Designing a nanobody against a Halomicrobium heavy-metal-associated protein

Our starting design is a nanobody whose CDR3 loop lies along a strand of its target, a heavy-metal-associated protein from Halomicrobium. Every structure and every change in binding here comes from computation, not measurement.

Target, possibly one domain of the protein: MSKFIIDVDGMVCRNCEEMVEEEIANQCCIETVAADAPADEVAVAGPVSAIESVVETIESLGYTVED

Starting binder: QVQLVESGGGLVQAGGSLRLSCAASGATFSLVAMTWFRQAPGKEREFVAAVLLRSGDTTYLPSVKGRFTISRDNAKNTVYLQMSSLKPEDTAVYYCGGREKGRVYLLEDADYWGQGTQVTVSS

The two are predicted to dock like this:
Amino acid sequence: MSKFIIDVDGMVCRNCEEMVEEEIANQCCIETVAADAPADEVAVAGPVSAIESVVETIESLGYTVED
Amino acid sequence: QVQLVESGGGLVQAGGSLRLSCAASGATFSLVAMTWFRQAPGKEREFVAAVLLRSGDTTYLPSVKGRFTISRDNAKNTVYLQMSSLKPEDTAVYYCGGREKGRVYLLEDADYWGQGTQVTVSS
């Protein structure tokens, strides 16, 4: 298990953080997830193989993953 | 460019304490995480502790949790590793690492590395 940090733009409130956290936590093998809107970060503990699906989930919710 | 310089290493008896420092200089505004790693002779480098500079969140290797504390000063240019209840198995060269902003990054990797500081714990 690894911890990876995703740079996410567009989260502006606690409800946004909770929605992102819930959708990611429903995925296989995710241990923890914490969204921090003021920091523009989502921190995930899980397998490195989950990175792509986590990013796709965030984008499907309407947020931008910064490059 | 970011430069990282570790200090504070030395020889200490088991059960003792040390405080390591990592001073960052250069384009430090680009950093989003600072991390401590260690490498013992004949072993691969391993993650010890990290702090996320924007949120203040910390992460620890399970075997050091409760014994080591990562912190930073208010100026955001220096990170510390307070090591307590030291054991002989903590003997290693300790490296400071820094991460720049990216789409996704792993806490067990770094863009910038210091030269390392030796910590030796005798029984």

Numbering is sequential along each chain and follows no antibody scheme. Binder Arg103, Tyr105 and Leu107 form backbone-to-backbone hydrogen bonds with target Asp7, Ile5 and Lys3, respectively, while binder Val104 sits among hydrophobic side chains. Binder Lys101 forms a salt bridge with target Asp7, and CDR2 adds contacts through Leu52, Arg54 and Thr59. Each variant mutates the binder and is compared with the working design, the best so far.

1. Problem: Ser55 grazes target Asp36, Ala39 and Glu41, and Leu107 rests against target Lys3 and Ile5. What is the expected effect of Ser55Arg with Leu107Tyr? Solution: Binding is likely much impaired, so the starting design stays. No reliable pose emerges. Either larger side chain might crowd its site, even though arginine suits the nearby acids in charge.

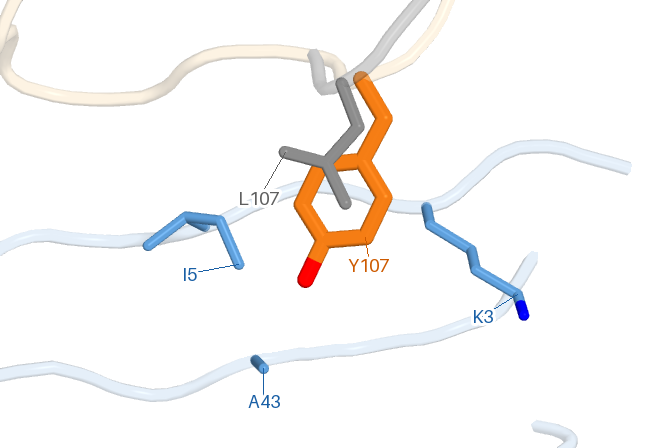
Leu107Tyr beside target Lys3, Ile5 and Ala43, with the old side chain gray, the new one orange and target residues blue. The close-ups each come from a single predicted structure, whose polar contacts are dashed; some don't hold up in repeat predictions, and the text doesn't count them.

2. Problem: Val104 nestles against target Phe4, Ile6 and Ile51, and Leu107 against target Lys3 and Ile5. Would Val104Thr with Leu107Ala make the binder better? Solution: Probably not; it is predicted to be far worse, with no trustworthy placement. Threonine brings a hydroxyl into oily surroundings and alanine removes most of a side chain, so both plausibly weaken hydrophobic packing.

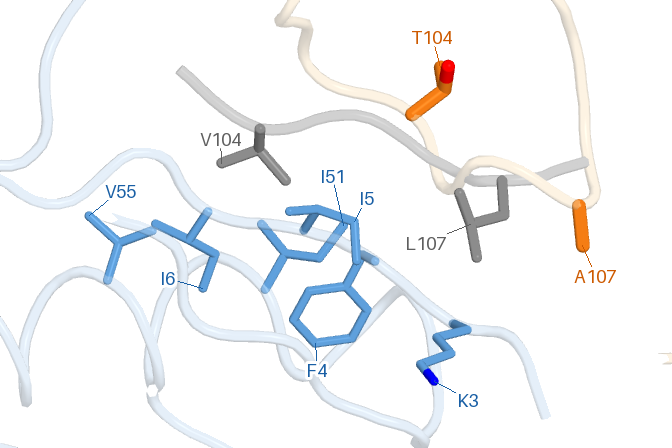
Val104Thr and Leu107Ala, overlaid on the working design's pose, with target Lys3, Phe4, Ile5, Ile6 and Ile51.

3. Problem: Thr59 touches and hydrogen-bonds to target Lys3, and Tyr105 lies against target Ile5. Judge Thr59Trp with Tyr105Trp: does predicted binding drop? Solution: No, it holds steady, and the working design stays. Trp59 meets target Lys3 and Ala45 without the hydrogen bond, and Trp105 keeps the tyrosine's contacts. Binder Arg103 gains a salt bridge to target Glu59, while binder Glu108 loses its hydrogen bond to target Ser2. The gains and losses may cancel.

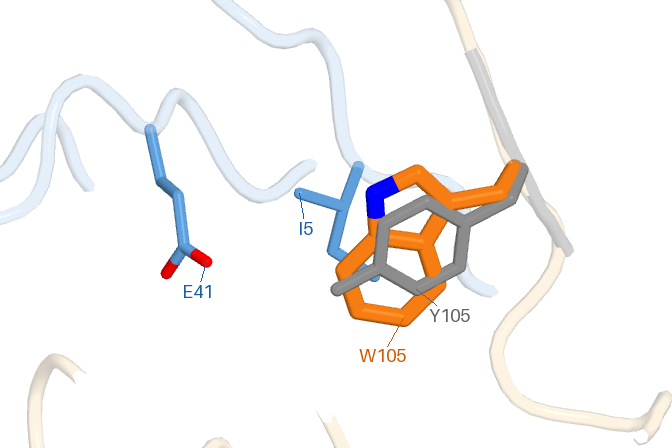
Tyr105Trp beside target Ile5 and Glu41.

4. Problem: Leu52 and Leu107 both touch target Ile5, and Arg103 stretches over target Val65, Glu66 and Asp67. What happens if we go with Leu52Trp, Arg103Lys and Leu107Ile? Solution: Predicted binding gets much weaker, and the pose is uncertain. Tryptophan may be too bulky at 52, or lysine may poorly replace arginine's broad charged tip, but we cannot separate the mutations.

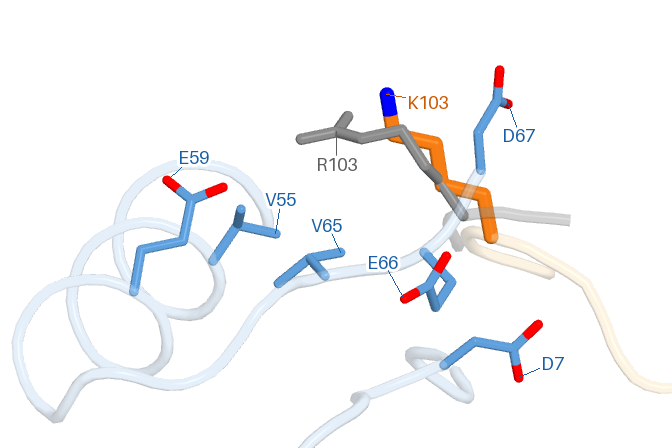
Arg103Lys among target Asp7, Glu59, Val65, Glu66 and Asp67.

5. Problem: Leu106 leans on target Phe4, and Leu107 on target Lys3 and Ile5. What should we expect from Leu106Asp with Leu107Phe? Solution: Binding is likely severely impaired, and no dependable complex is found. Placing a carboxylate against a phenyl ring would cost it some of its water, and the rigid phenylalanine might also disturb the strand pairing.

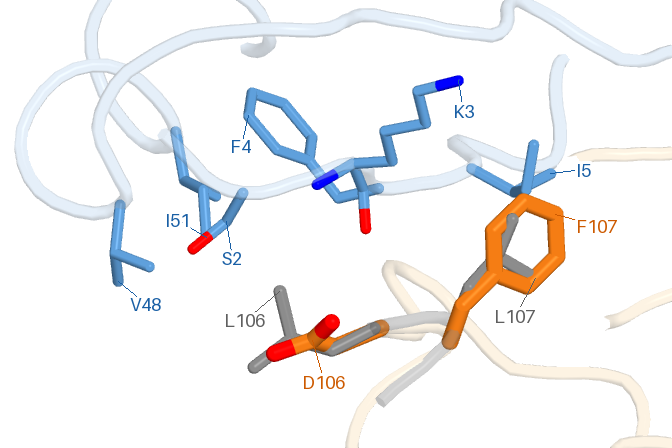
Leu106Asp and Leu107Phe near target Lys3, Phe4, Ile5, Val48 and Ile51.

6. Problem: Ser55 skims target Asp36, Ala39 and Glu41, while Thr59 and Glu108 hydrogen-bond to target Lys3 and Ser2, respectively. Would Ser55Arg, Thr59Gln and Glu108Asn improve the binder? Solution: Probably not; the prediction is far worse and the pose unresolved. Variant 3 gives up those hydrogen bonds at no net cost, so suspicion falls on Ser55Arg, shared with variant 1, though nothing isolates it.

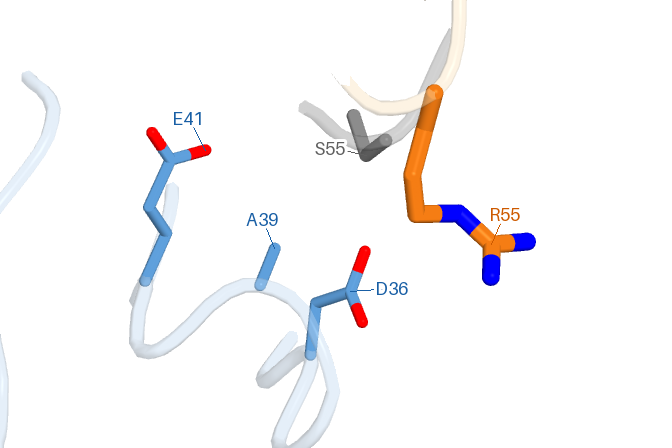
Ser55Arg beside target Asp36, Ala39 and Glu41.

7. Problem: Val32 in CDR1 just reaches target Glu41, Lys101 pairs with target Asp7, and Val104 contacts target Phe4, Ile6 and Ile51. Does predicted binding drop with Val32Arg, Lys101Tyr and Val104Thr? Solution: Yes, it drops sharply, leaving no reliable contacts to inspect. Tyrosine cannot keep the salt bridge, and threonine again makes position 104 more polar; either could be responsible.

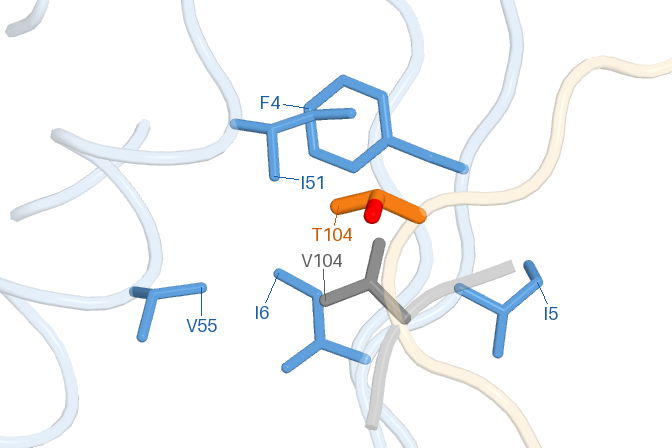
Val104Thr, overlaid on the working design's pose, with target Phe4, Ile6, Ile51 and Val55.

8. Problem: Tyr105 covers target Ile5, and Leu107 touches target Lys3 and Ile5. What is the expected outcome of Tyr105Trp with Leu107Ile? Solution: Binding is likely improved, and both mutations enter the working design. The backbone bonds persist and Trp105 still covers target Ile5, while Ile107 rests only on target Lys3. As in variant 3, binder Arg103 gains target Glu59 and binder Glu108 releases target Ser2, so those shifts alone do not explain the gain. Isoleucine's preference for strands may help steady the pairing.

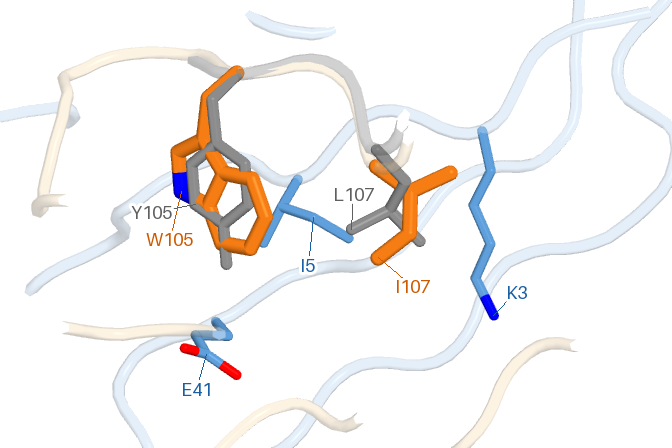
Tyr105Trp and Leu107Ile with target Lys3, Ile5 and Glu41.

9. Problem: Arg54 now lies against target Ala39 and hydrogen-bonds to its backbone, while Leu106 contacts target Phe4. What happens with Arg54Tyr and Leu106Gln? Solution: Modelled binding gets much weaker, with no settled pose. Losing a positive charge near an acidic loop could hurt, as could offering a polar amide to target Phe4.

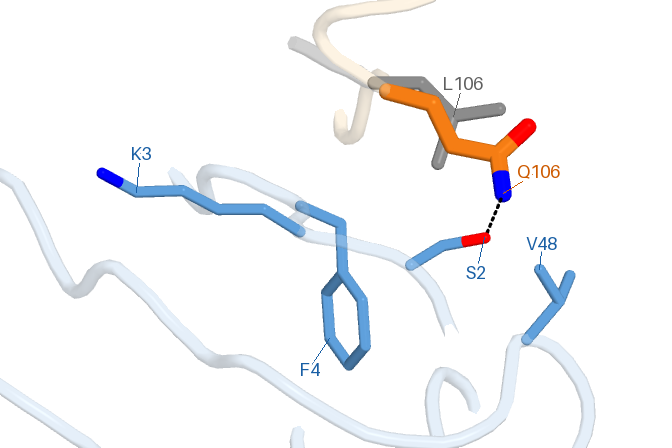
Leu106Gln near target Ser2, Lys3, Phe4 and Val48.

10. Problem: Val32 brushes target Glu41, and Ile107 holds target Lys3 through packing and a backbone bond. Would Val32Lys with Ile107Gln make the binder better? Solution: Probably not; it is predicted to be far worse and cannot be placed reliably. Lysine seems a reasonable neighbor for glutamate, so losing the branched hydrophobic residue at 107 is the more tempting explanation, but an unproven one.

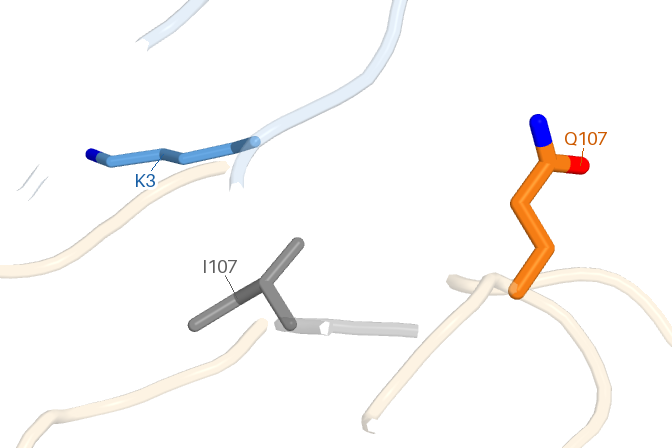
Ile107Gln, overlaid on the working design's pose, beside target Lys3.

11. Problem: Leu52 touches target Ile5, Thr58 grazes target Lys3, and Arg103 engages target Asp7, Glu59 and Val65. Judge Leu52His, Thr58Arg and Arg103Thr: does predicted binding drop? Solution: Yes, steeply, and the pose becomes doubtful. Threonine cannot form a salt bridge to target Glu59, histidine is less oily than leucine, and the new arginine might repel target Lys3. Any of these could contribute.

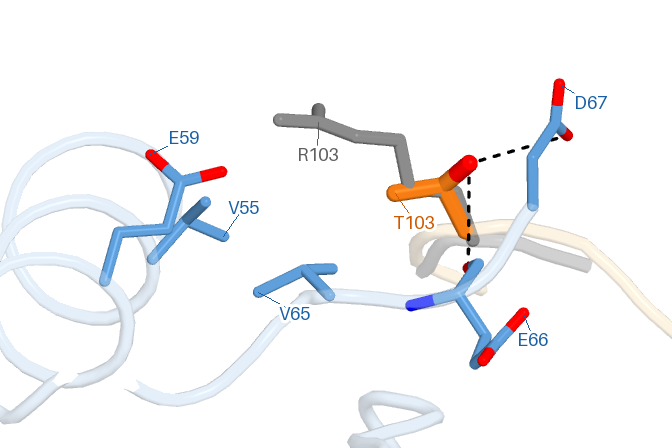
Arg103Thr with target Val55, Glu59, Val65, Glu66 and Asp67.

12. Problem: Ser55 lightly meets target Asp36, Ala39 and Glu41, Arg103 bridges to target Glu59, and Ile107 rests on target Lys3. What happens with Ser55Gly, Arg103Lys and Ile107Leu? Solution: Computed binding gets much weaker, without a convincing complex. Glycine may loosen CDR2, lysine may fall short of the glutamate, and leucine undoes part of variant 8. Conservative-looking mutations can be costly together.

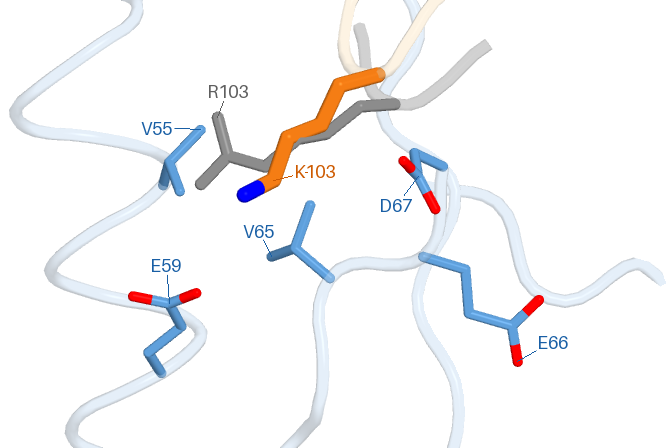
Arg103Lys with target Val55, Glu59, Val65, Glu66 and Asp67.

13. Problem: Ala33 in CDR1 has no consistent partner on the target, and Gly102 in CDR3 only skims target Asp7 and Glu66. What should we expect from Ala33Met with Gly102Ser? Solution: Binding is likely improved, and both are carried forward. Met33 finds no regular partner, Ser102 merely brushes target Asp7, and binder Arg103 loses its bridge to target Glu59. The contacts do not explain the gain; perhaps the loops hold their shape better.

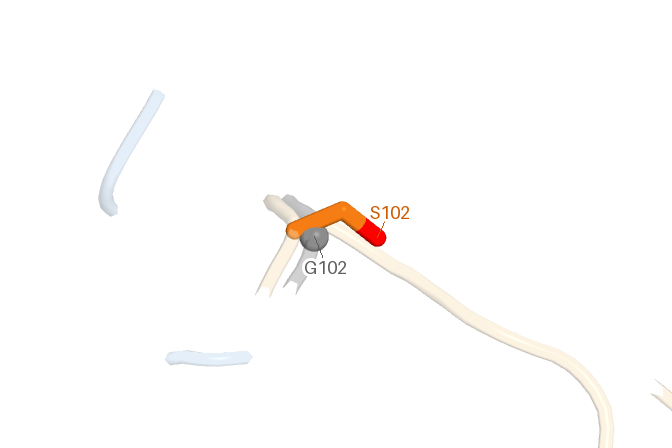
Gly102Ser, with no target residue near enough to be drawn.

14. Problem: Val32 grazes target Glu41, Ser55 now rests on target Asp36, and Trp105 covers target Ile5 and Glu41. Would Val32Tyr, Ser55Arg and Trp105Glu improve the binder? Solution: Probably not; the prediction is far worse, with no credible pose. Glutamate at 105 would replace an aromatic surface with a negative charge beside target Glu41, a plausible penalty, though the other mutations may share the blame.

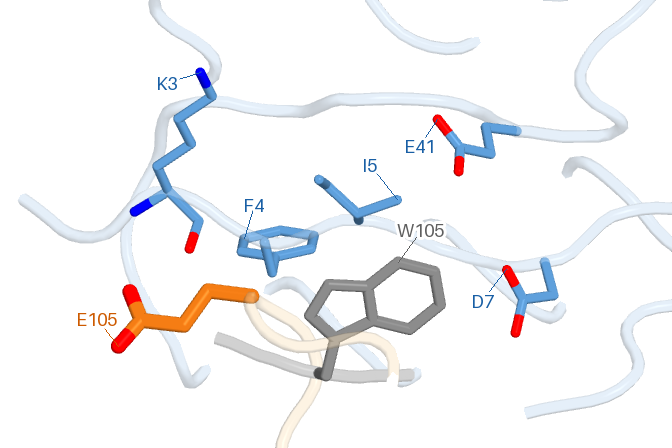
Trp105Glu near target Ile5, Asp7 and Glu41.

15. Problem: Val32 still only brushes target Glu41, while Arg99 and Glu108 make no lasting target contact. Judge Val32Arg, Arg99Lys and Glu108Asp: does predicted binding drop? Solution: No, it climbs, and all three join the working design. Arg32 forms salt bridges with target Asp7 and Glu41, lies against the latter and hydrogen-bonds to the backbone of target Ala39. Binder Arg54 gains a bridge to target Asp40, while Lys99 and Asp108 remain unengaged. Better charge matching is a plausible reason, although no mutation is isolated. Val32Arg also appears in variant 7, so its companions and background evidently matter.

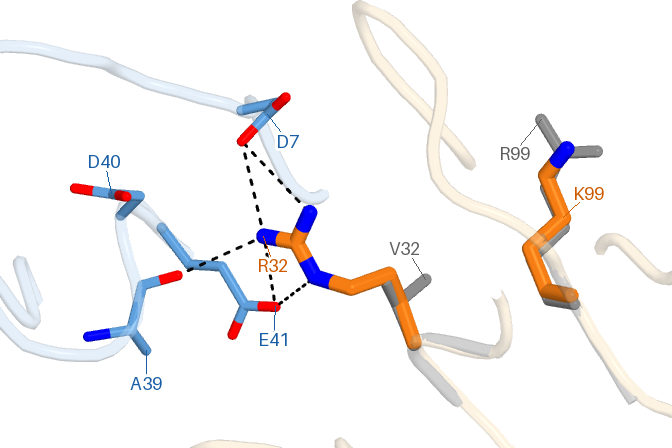
Val32Arg and Arg99Lys with target Asp7, Ala39, Asp40 and Glu41.

16. Problem: Ser30 in CDR1 has no regular target partner, and Trp105 spans target Ile5 and Glu41. What happens with Ser30Gly and Trp105Tyr? Solution: Predicted binding is roughly unchanged, so the working design stays. Gly30 finds no partner, and Tyr105 keeps its hold on target Ile5 alone. Binder Arg32 loses its bonds to target Asp7 and Ala39 and its packing against Glu41, while binder Ser55 gains a hydrogen bond to that glutamate, perhaps compensating. Either ring seems acceptable at 105.

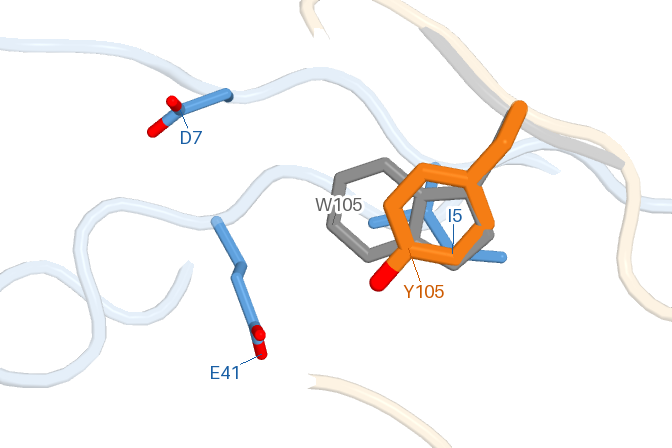
Trp105Tyr beside target Ile5, Asp7 and Glu41.

17. Problem: In the working design, Asp57 in CDR2 forms a salt bridge with target Lys3, and Arg103 again bridges to target Glu59. What is the expected outcome of Asp57Ser with Arg103Lys? Solution: Binding is likely impaired. Ser57 lets go of the target. Lys103 keeps the backbone bond to target Asp7 and still lies over Val65, Glu66 and Asp67, but misses Glu59. The lost charge pairs probably explain the decline, in unknown shares.

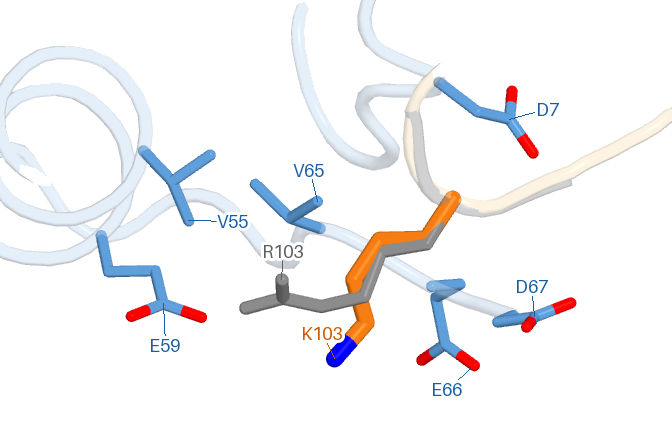
Arg103Lys among target Asp7, Glu59, Val65, Glu66 and Asp67.

18. Problem: Leu52 touches target Ile5, and Arg54 bonds to target Ala39 and Asp40. Would Leu52Pro with Arg54Met make the binder better? Solution: Probably not; it is predicted to be far worse. Pro52 still meets target Ile5 and Met54 target Ala39, but the arginine's hydrogen bond and salt bridge vanish. Binder Arg32 and Lys101 also lose packing, although binder Ser55 gains a hydrogen bond to target Glu41. The missing charge may matter, and proline may strain CDR2.

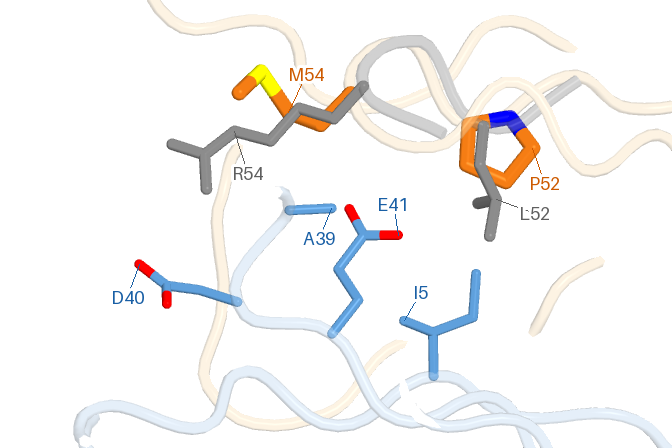
Leu52Pro and Arg54Met with target Ile5, Ala39, Asp40 and Glu41.

19. Problem: Val104 fits against target Phe4, Ile6 and Ile51, Trp105 covers target Ile5 and Glu41, and Leu106 now only skims the target's strand and nearby helix. Does predicted binding drop with Val104Met, Trp105Asp and Leu106Trp? Solution: Yes, it drops greatly, and no pose can be trusted. The larger residues may not fit, and aspartate again puts a negative charge near target Glu41.

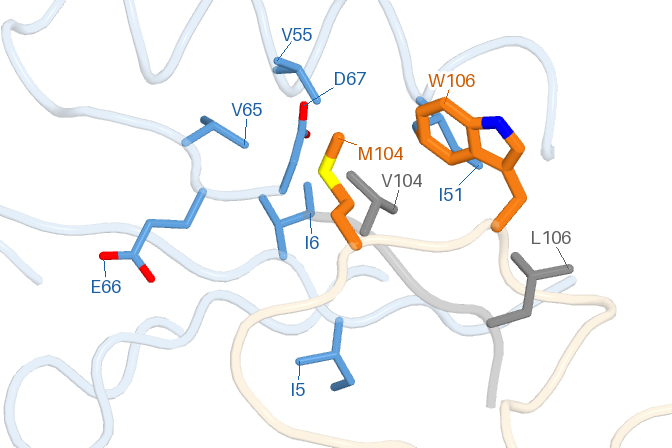
Val104Met and Leu106Trp with target Ile5, Ile6, Ile51, Val55 and Val65.

The best design overall is variant 15, predicted to bind far better than the start and modelled with a confident interface. It carries Val32Arg, Ala33Met, Arg99Lys, Gly102Ser, Tyr105Trp, Leu107Ile and Glu108Asp.

Final binder: QVQLVESGGGLVQAGGSLRLSCAASGATFSLRMMTWFRQAPGKEREFVAAVLLRSGDTTYLPSVKGRFTISRDNAKNTVYLQMSSLKPEDTAVYYCGGKEKSRVWLIDDADYWGQGTQVTVSS

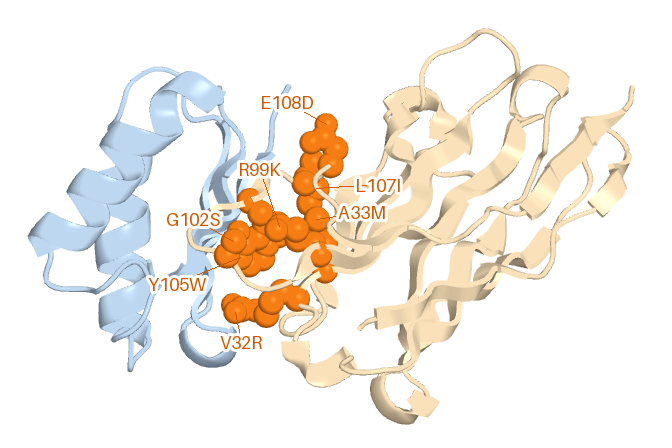
The whole final complex, with the target pale blue, the binder pale orange and side chains that differ from the start as orange spheres.

So what does this target want? Every variant combines mutations, so preferences at single positions are inferences. The predictions favor a CDR3 that pairs with the target strand from Lys3 to Asp7. On the binder, that means arginine at 103 to reach target Glu59, valine at 104 for the hydrophobic patch, an aromatic ring at 105 over target Ile5, leucine at 106 and a branched hydrophobic residue, perhaps best isoleucine, at 107.

Around that strand, they favor matched charges: binder Arg32, Arg54 and Lys101 facing the acidic cluster of target Asp7, Asp40 and Glu41, and binder Asp57 facing target Lys3. Binder Leu52 adds hydrophobic contact, while Met33 and Ser102 may help indirectly. The predictions disfavor variants with polar residues at binder positions 104, 106 or 107, acids at 105, rings or alanine at 107, arginine at 55, or any tested replacement of Leu52, Arg54, Lys101 or Arg103, even one as mild as lysine for arginine.